The target is the ferredoxin subunit of a bifunctional 3-phenylpropionate/cinnamic acid dioxygenase from Actinomycetes. Its site is a largely acidic surface near the N-terminus, formed by a loop, the adjoining strands and a short helical segment. The binder is a 113-residue nanobody (VHH).

Target sequence: MIRVCAVGEIPEGEAVRVEHGPDGVPVAVFHVRGEYYAIDDTCTHQDASLTDGYVEADDCAVECPLHAACFSLRTGEPSGPPARVPVRTHAVVIENGHVYVQLQPAAVPVG

Starting nanobody: EVQLVESGGGVVQPGGSLRLSCVASRISISRNLMAWYRQTPGNQRDWLATISSRGKTAYADSVKGRFTVSRDNAKNTVYLQMNSLRPEDTALYYCRDLSYDYWGQGTLVTVSS

Predicted starting complex, target first:
Amino acid sequence: MIRVCAVGEIPEGEAVRVEHGPDGVPVAVFHVRGEYYAIDDTCTHQDASLTDGYVEADDCAVECPLHAACFSLRTGEPSGPPARVPVRTHAVVIENGHVYVQLQPAAVPVG
Amino acid sequence: EVQLVESGGGVVQPGGSLRLSCVASRISISRNLMAWYRQTPGNQRDWLATISSRGKTAYADSVKGRFTVSRDNAKNTVYLQMNSLRPEDTALYYCRDLSYDYWGQGTLVTVSS
């Protein structure tokens, strides 16, 4: 698990881009209405940073800053074109007032 | 190597003000969430304030209204303006880049008569 920060350290409606390892995909950790969500930071439509995106709290979603592609913060599913490929989500664990991310491994094809 | 260097600490009387600076080198902080913490002897580091790349801020209740975090991305620098200082604010003050989990070395603030 990656230790990110304490609860409350990320302002409401904001995110932190968490770097991990030289070859790891950065993880965007969002603070929305007292809850935390973690998704891969790289928009699957283009290589934009979702940390810089526009959070829609009512839908629990983020809009890519470059092209109006929206992704659910809960599921990673796109809301429709131009994005067609989900972003990977990661588990968030809150323990002793701290926010941790448990990274999901990359999907491995089953032969 | 990447460094965050705090400065501006010193000795002040109660009610005084100080401005701390945190200058980053070998990394741009312009797109990163930056924060200030402090540590007193025998205690864990306490979070004080956060500033996002867009300038949005959050503060711990203990410093709200007295401390102001700001940034100057052109100078790759984050600031902490500390007003109405109290003896309880005596601590080692650290800045942190939350994206990379980089920490500065700390700058000492002493508030005493």

All structures and binding changes here are computed by a model that evaluates predicted interfaces, and none is measured. Numbering is sequential along each chain and follows no antibody scheme.

The site centers on the target's Glu9, Ile10, Pro11 and Glu12, followed by a strand from Glu14 to Val18 and then Glu19, with Val4 and Thr51 to Gly53 nearby. The starting nanobody meets it with all three CDRs and with framework residues Tyr37 and Trp47, which both lie against the target's Glu9. Each mutant is compared with the current lead, initially this starting design.

## Mutant 1: Ser99→Gly

Ser99, in CDR3, hydrogen-bonds to the backbone of the target's Arg17 and shares a backbone hydrogen bond with its Glu19. Taken on its own, Ser99→Gly is predicted to favor binding, and the mutant becomes the current lead.

Gly99 only grazes the target's Val16 and Arg17, but contacts shift elsewhere. The binder's Trp47 gains the target's Ala6 and Gly8, and its Leu98 reaches Glu9. In CDR1, Arg31 no longer crowds the like-charged Arg17, while Asn32 loses its hydrogen bond to that residue and Leu33 leaves Val16. Glycine's flexibility may let the nanobody settle more comfortably.

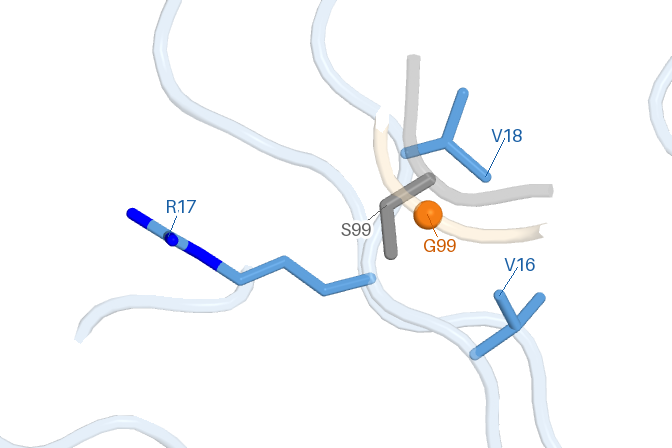
Ser99→Gly beside the target's Val16, Arg17 and Val18, with the old side chain in gray, the new one in orange and target residues in blue. Dashes in these pictures mark polar contacts in a single prediction; only those that persist from model to model count as bonds in the text.

## Mutant 2: Lys56→Trp

Lys56, in CDR2, rests on the target's Pro11 and hydrogen-bonds to the backbone of its Glu12. Once Lys56→Trp is adopted, the binder is expected to hold the target far more loosely, so the lead keeps lysine.

The model finds no reliable binding arrangement. A large, rigid indole is probably hard to fit against this loop.

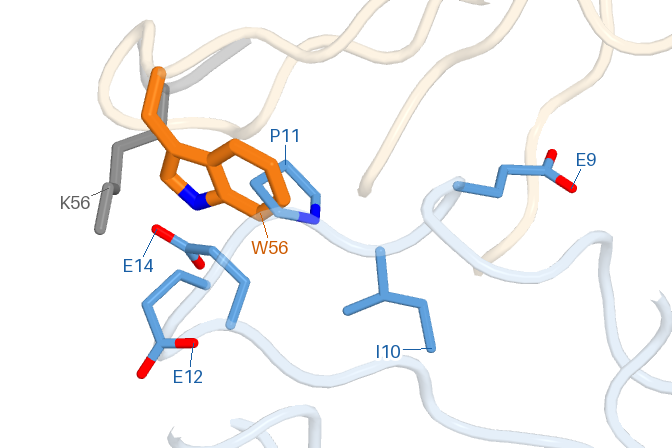
Lys56→Trp laid onto the earlier design's pose, with the target's Glu9 to Glu12 and Glu14.

## Mutant 3: Ser52→Val

The binder's Ser52, in CDR2, lies against the target's Glu14 and hydrogen-bonds to it. With Ser52→Val, predicted affinity falls sharply, and the mutation is dropped.

The complex cannot be placed with confidence. A plausible reason is that valine puts a wholly nonpolar group beside a carboxylate that had a hydroxyl for a neighbor.

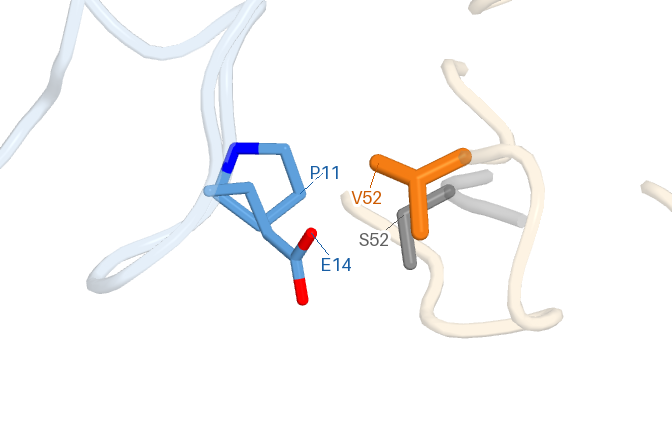
Ser52→Val with the target's Pro11 and Glu14.

## Mutant 4: Arg31→Lys/Lys56→Asp

In the current lead, Arg31 of CDR1 only brushes the target's Asp52, while Lys56 contacts its Pro11 and Glu12. Placed in the lead, Arg31→Lys/Lys56→Asp seems strongly unfavorable to modelled binding, and neither mutation is kept.

No dependable pose emerges. Aspartate could be repelled by the target's Glu12 and Glu14, but its effect cannot be separated from that of the change at position 31.

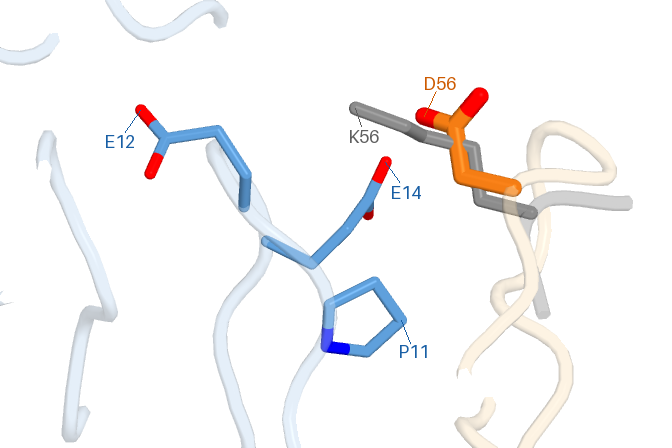
Lys56→Asp with the target's Pro11, Glu12 and Glu14.

## Mutant 5: Leu98→Phe

Leu98, in CDR3, lies against the target's Glu9. Predicted affinity after Leu98→Phe is greatly reduced, and the lead stands.

The binding geometry becomes uncertain. Both residues are hydrophobic, so the likely difficulty is shape: a flat ring may not fit where a smaller aliphatic chain does.

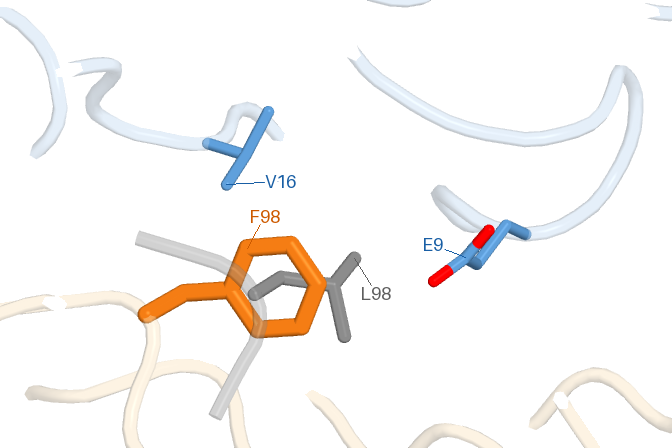
Leu98→Phe with the target's Glu9 and Val16.

## Mutant 6: Ser52→His

Ser52→His replaces the binder's small hydrogen-bonding partner for the target's Glu14. The prediction is a large loss of binding, so serine stays.

The model does not settle on a pose. Histidine can form hydrogen bonds, which suggests that polarity is not enough here and that the ring is too large.

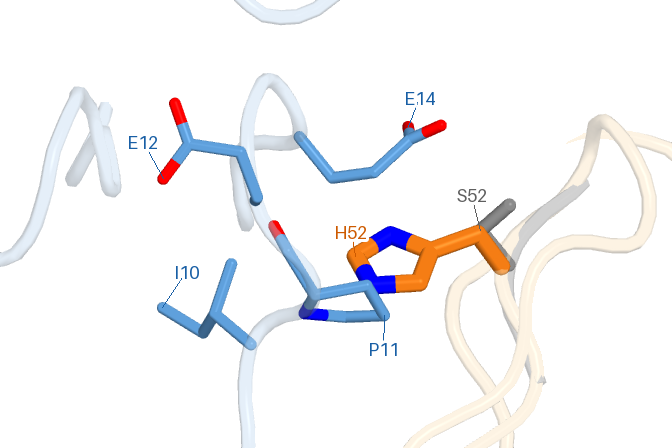
Ser52→His laid onto the earlier design's pose, with the target's Ile10, Pro11, Glu12 and Glu14.

## Mutant 7: Thr57→Asn

Thr57, in CDR2, makes only glancing contact with the target's Pro11. By itself, Thr57→Asn appears roughly neutral for computed binding, and it is not carried forward.

Asn57 is just as distant, although the binder's Leu33 picks up contact with Pro11. A side chain this peripheral probably contributes little.

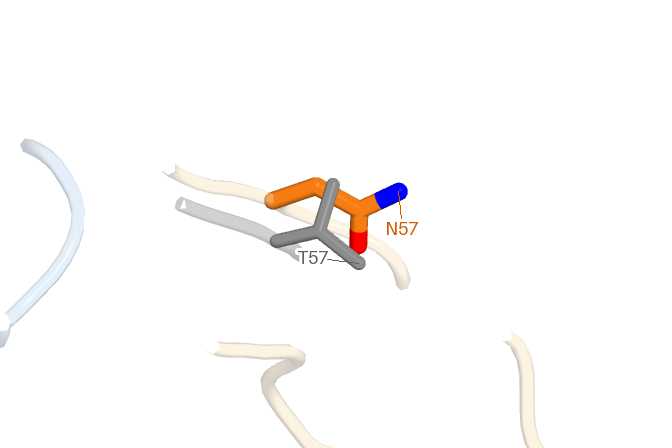
Thr57→Asn, with no target residue close enough to be drawn.

## Mutant 8: Arg54→Leu

Arg54, in CDR2, forms a salt bridge with the target's Glu14 and a hydrogen bond to the backbone of its Gly53. With Arg54→Leu in place, the binder is predicted to bind much more weakly, and the lead is unchanged.

No trustworthy complex results. Leucine can make neither polar interaction, so the likely cost is a link between two separate stretches of the target.

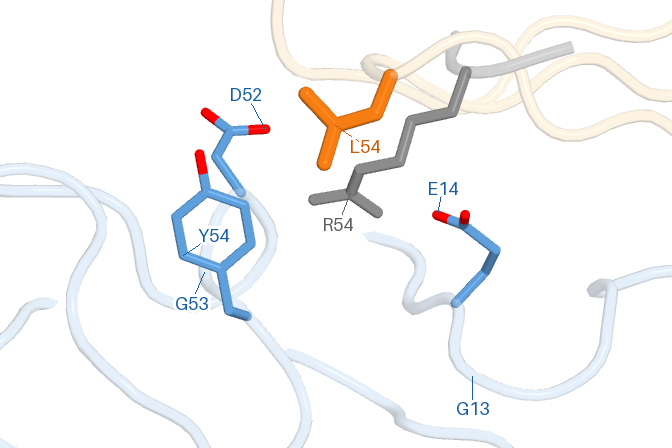
Arg54→Leu with the target's Gly13, Glu14, Asp52, Gly53 and Tyr54.

## Mutant 9: Lys56→His

Lys56→His changes the CDR2 residue that touches the target's Pro11 and the backbone of its Glu12. Modelled affinity holds about steady, and the lead retains lysine.

His56 gives up those contacts and hydrogen-bonds to the target's Glu14, apparently an even trade. Since histidine is usually uncharged, the position may not need a full positive charge, provided it has a hydrogen-bond donor less bulky than tryptophan.

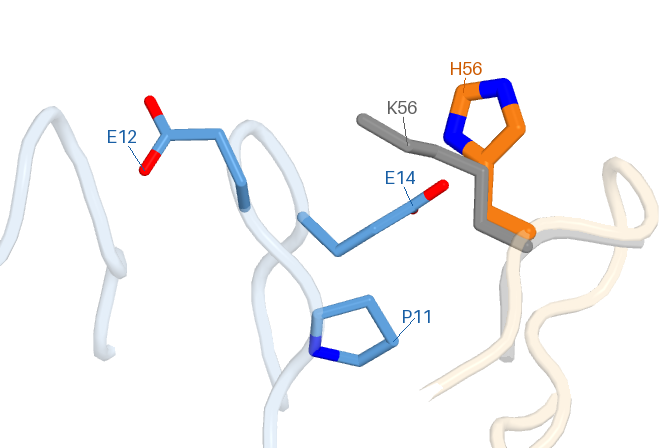
Lys56→His with the target's Pro11, Glu12 and Glu14.

## Mutant 10: Arg96→Ser

Arg96, at the base of CDR3, hydrogen-bonds to the backbone of the target's Val4 and forms a salt bridge with its Glu9. In the model, Arg96→Ser is highly unfavorable to binding, and it is set aside.

The mutant has no well-defined pose. Serine is probably too short to reach either partner, though this does not show which interaction matters more.

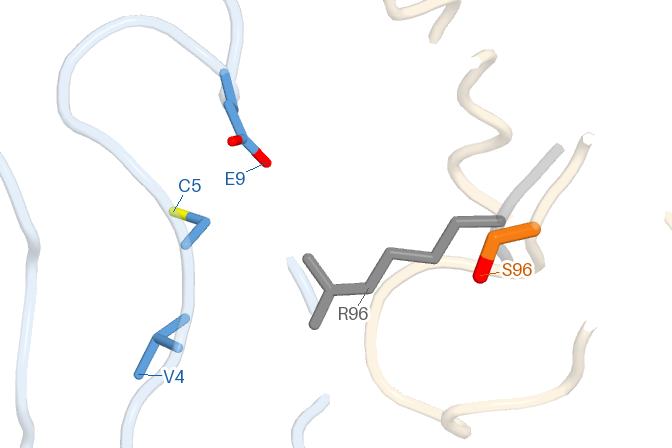
Arg96→Ser with the target's Val4, Cys5 and Glu9.

## Mutant 11: Arg54→Lys/Ala58→Ile

Within CDR2, Arg54 links the target's Glu14 and Gly53, and Ala58 sits against its Pro11. Expected affinity after Arg54→Lys/Ala58→Ile is much lower, and both mutations are discarded.

The predicted placement is unreliable. Lysine keeps the charge but lacks arginine's broad array of hydrogen-bond donors, and isoleucine may crowd the proline. Either or both could be responsible.

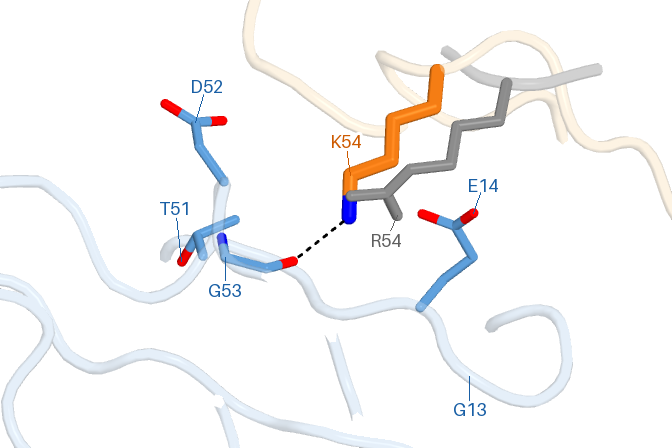
Arg54→Lys with the target's Gly13, Glu14, Thr51, Asp52 and Gly53.

## Mutant 12: Ser52→Thr/Leu98→Ile

The binder's Ser52 hydrogen-bonds to the target's Glu14, and its Leu98 touches Glu9. Ser52→Thr/Leu98→Ile is predicted to enhance binding, and this mutant becomes the current lead, with Gly99 retained.

Thr52 lies against the target's Pro11 and Glu14 without the former hydrogen bond, and Ile98 touches both Glu9 and Val16. The binder's Leu33 moves from Ile10 to Val16, its Gly99 forms a backbone hydrogen bond with Glu19, and its Thr50 loses contact with Pro11.

These modest shape changes may improve the fit, but neither can be credited alone. Threonine is close to valine in size, so the contrast with Ser52→Val hints that a hydroxyl is useful beside Glu14 even without a direct bond.

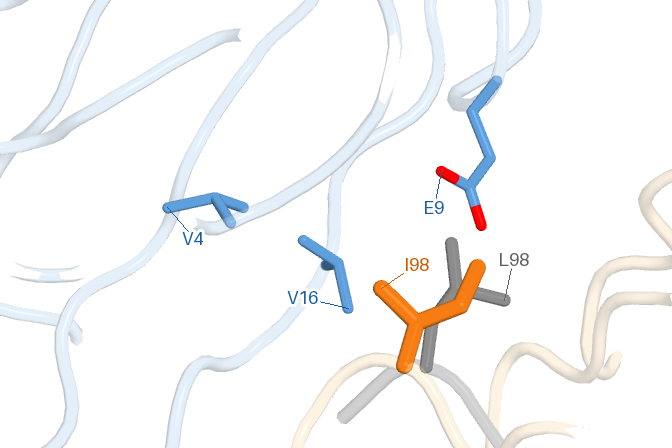
Leu98→Ile with the target's Val4, Glu9 and Val16.

## Mutant 13: Tyr100→Ala

Tyr100, in CDR3, rests against the target's Glu19. As a single change, Tyr100→Ala appears to favor binding in the model, and it joins Thr52, Ile98 and Gly99 in the current lead.

Ala100 scarcely reaches Glu19. The binder's Arg31 gains a backbone hydrogen bond to the target's Arg17, at the price of bringing their positive charges close, and its Thr50 regains Pro11. Its Trp47 loses Ala6 and Gly8, and its Arg96 loses the salt bridge with Glu9. Removing the ring may allow a better overall seating, but these mixed changes do not clearly explain the gain.

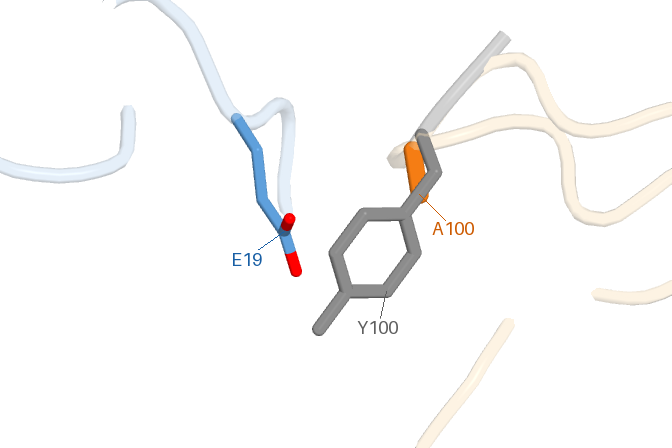
Tyr100→Ala with the target's Glu19.

## Mutant 14: Asn32→Asp/Thr50→Arg

Asn32, in CDR1, only skims the target's Arg17. Thr50, in CDR2, contacts the target's Glu9 and Pro11 and hydrogen-bonds to the Glu9 backbone. Once Asn32→Asp/Thr50→Arg is introduced, computed binding is far weaker, and the lead stays as it is.

The model offers no convincing pose, although both new charges look complementary to nearby target residues. Arginine may be too long for the space threonine fills, but the aspartate could also contribute.

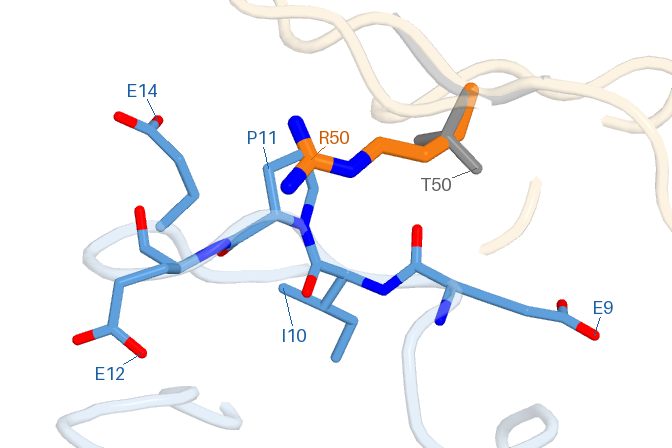
Thr50→Arg laid onto the earlier design's pose, with the target's Glu9 to Glu12 and Glu14.

## Mutant 15: Arg31→His

In the current lead, Arg31 forms a salt bridge with the target's Asp52 and uses its backbone to hydrogen-bond to the nearby, like-charged Arg17. With Arg31→His, predicted affinity drops steeply, so arginine remains.

His31 keeps the backbone bond but loses the salt bridge, and the binder's Lys56 loses contact with the target's Pro11. Attraction to Asp52 seems to outweigh any repulsion from Arg17.

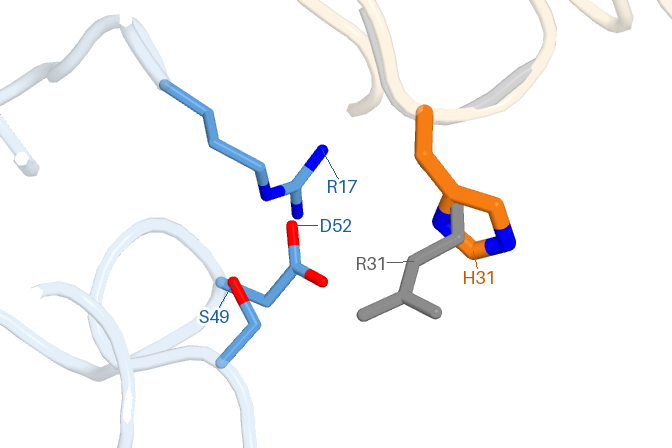
Arg31→His with the target's Arg17, Ser49 and Asp52.

## Mutant 16: Arg31→Gln/Thr57→Ser

The binder's Arg31 engages the target's Arg17 and Asp52, while its Thr57 hardly meets Pro11. Added to the lead, Arg31→Gln/Thr57→Ser is predicted to be very unfavorable to binding, and it is not adopted.

Gln31 makes only faint contact with both partners, and Ser57 remains peripheral. A new hydrogen bond from the binder's Ser53 to the target's Asp52 does not appear to compensate. The histidine result points to position 31 as the likelier cause, although this pair does not isolate it.

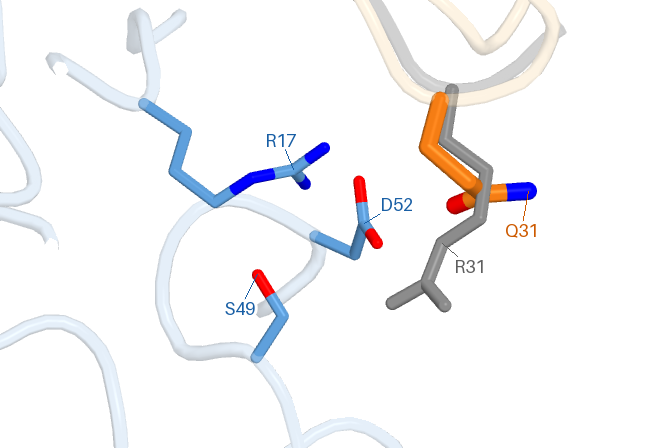
Arg31→Gln with the target's Arg17, Ser49 and Asp52.

## The resulting design

The best design overall is mutant 13, which carries Ser52→Thr/Leu98→Ile/Ser99→Gly/Tyr100→Ala. It is predicted to bind far better than the starting nanobody, and its interface is modelled with confidence.

Final nanobody: EVQLVESGGGVVQPGGSLRLSCVASRISISRNLMAWYRQTPGNQRDWLATITSRGKTAYADSVKGRFTVSRDNAKNTVYLQMNSLRPEDTALYYCRDIGADYWGQGTLVTVSS

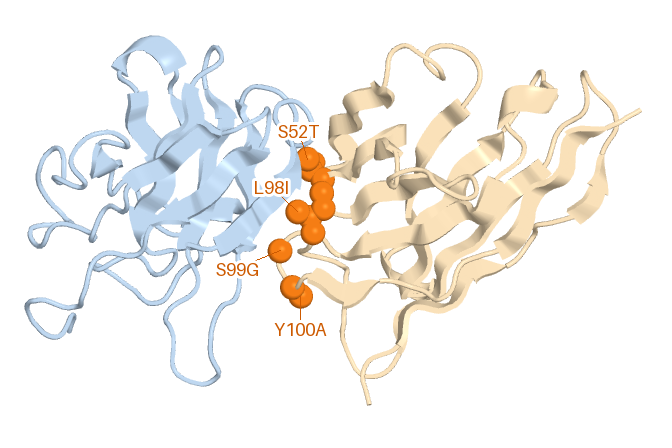
The whole final complex, with the target in pale blue, the binder in pale orange and the side chains that differ from the start as orange spheres.

## What this target wants

The predictions favor three binder arginines with long polar reach. Arg31 pairs with the target's Asp52, Arg54 joins its Glu14 to the backbone of Thr51 and Gly53, and Arg96 bonds to the backbone of its Val4. Every mutant replacing one of them is predicted to bind far worse.

Around the target's Glu9 and Pro11, the modelled interface rests on the binder's Tyr37 and Trp47, which are never varied, and on compact residues at positions 50, 52 and 58. A small hydroxyl-bearing side chain suits position 52. Position 56 accepts lysine or histidine, and position 57 appears to matter little. The target's Val16 is covered by the binder's aliphatic Leu33 and Ile98, and near its Glu19 the predictions favor minimal side chains, Gly99 and Ala100, with the glycine backbone supplying the hydrogen bond.

They disfavor valine or histidine at binder position 52, tryptophan at 56 and phenylalanine at 98. Asp56, Ile58, Asp32 and Arg50 appear only in poorly performing pairs and remain suspect. Even on this acidic site, the predictions favor charges that have room to reach a specific partner, with small, close-fitting side chains between them.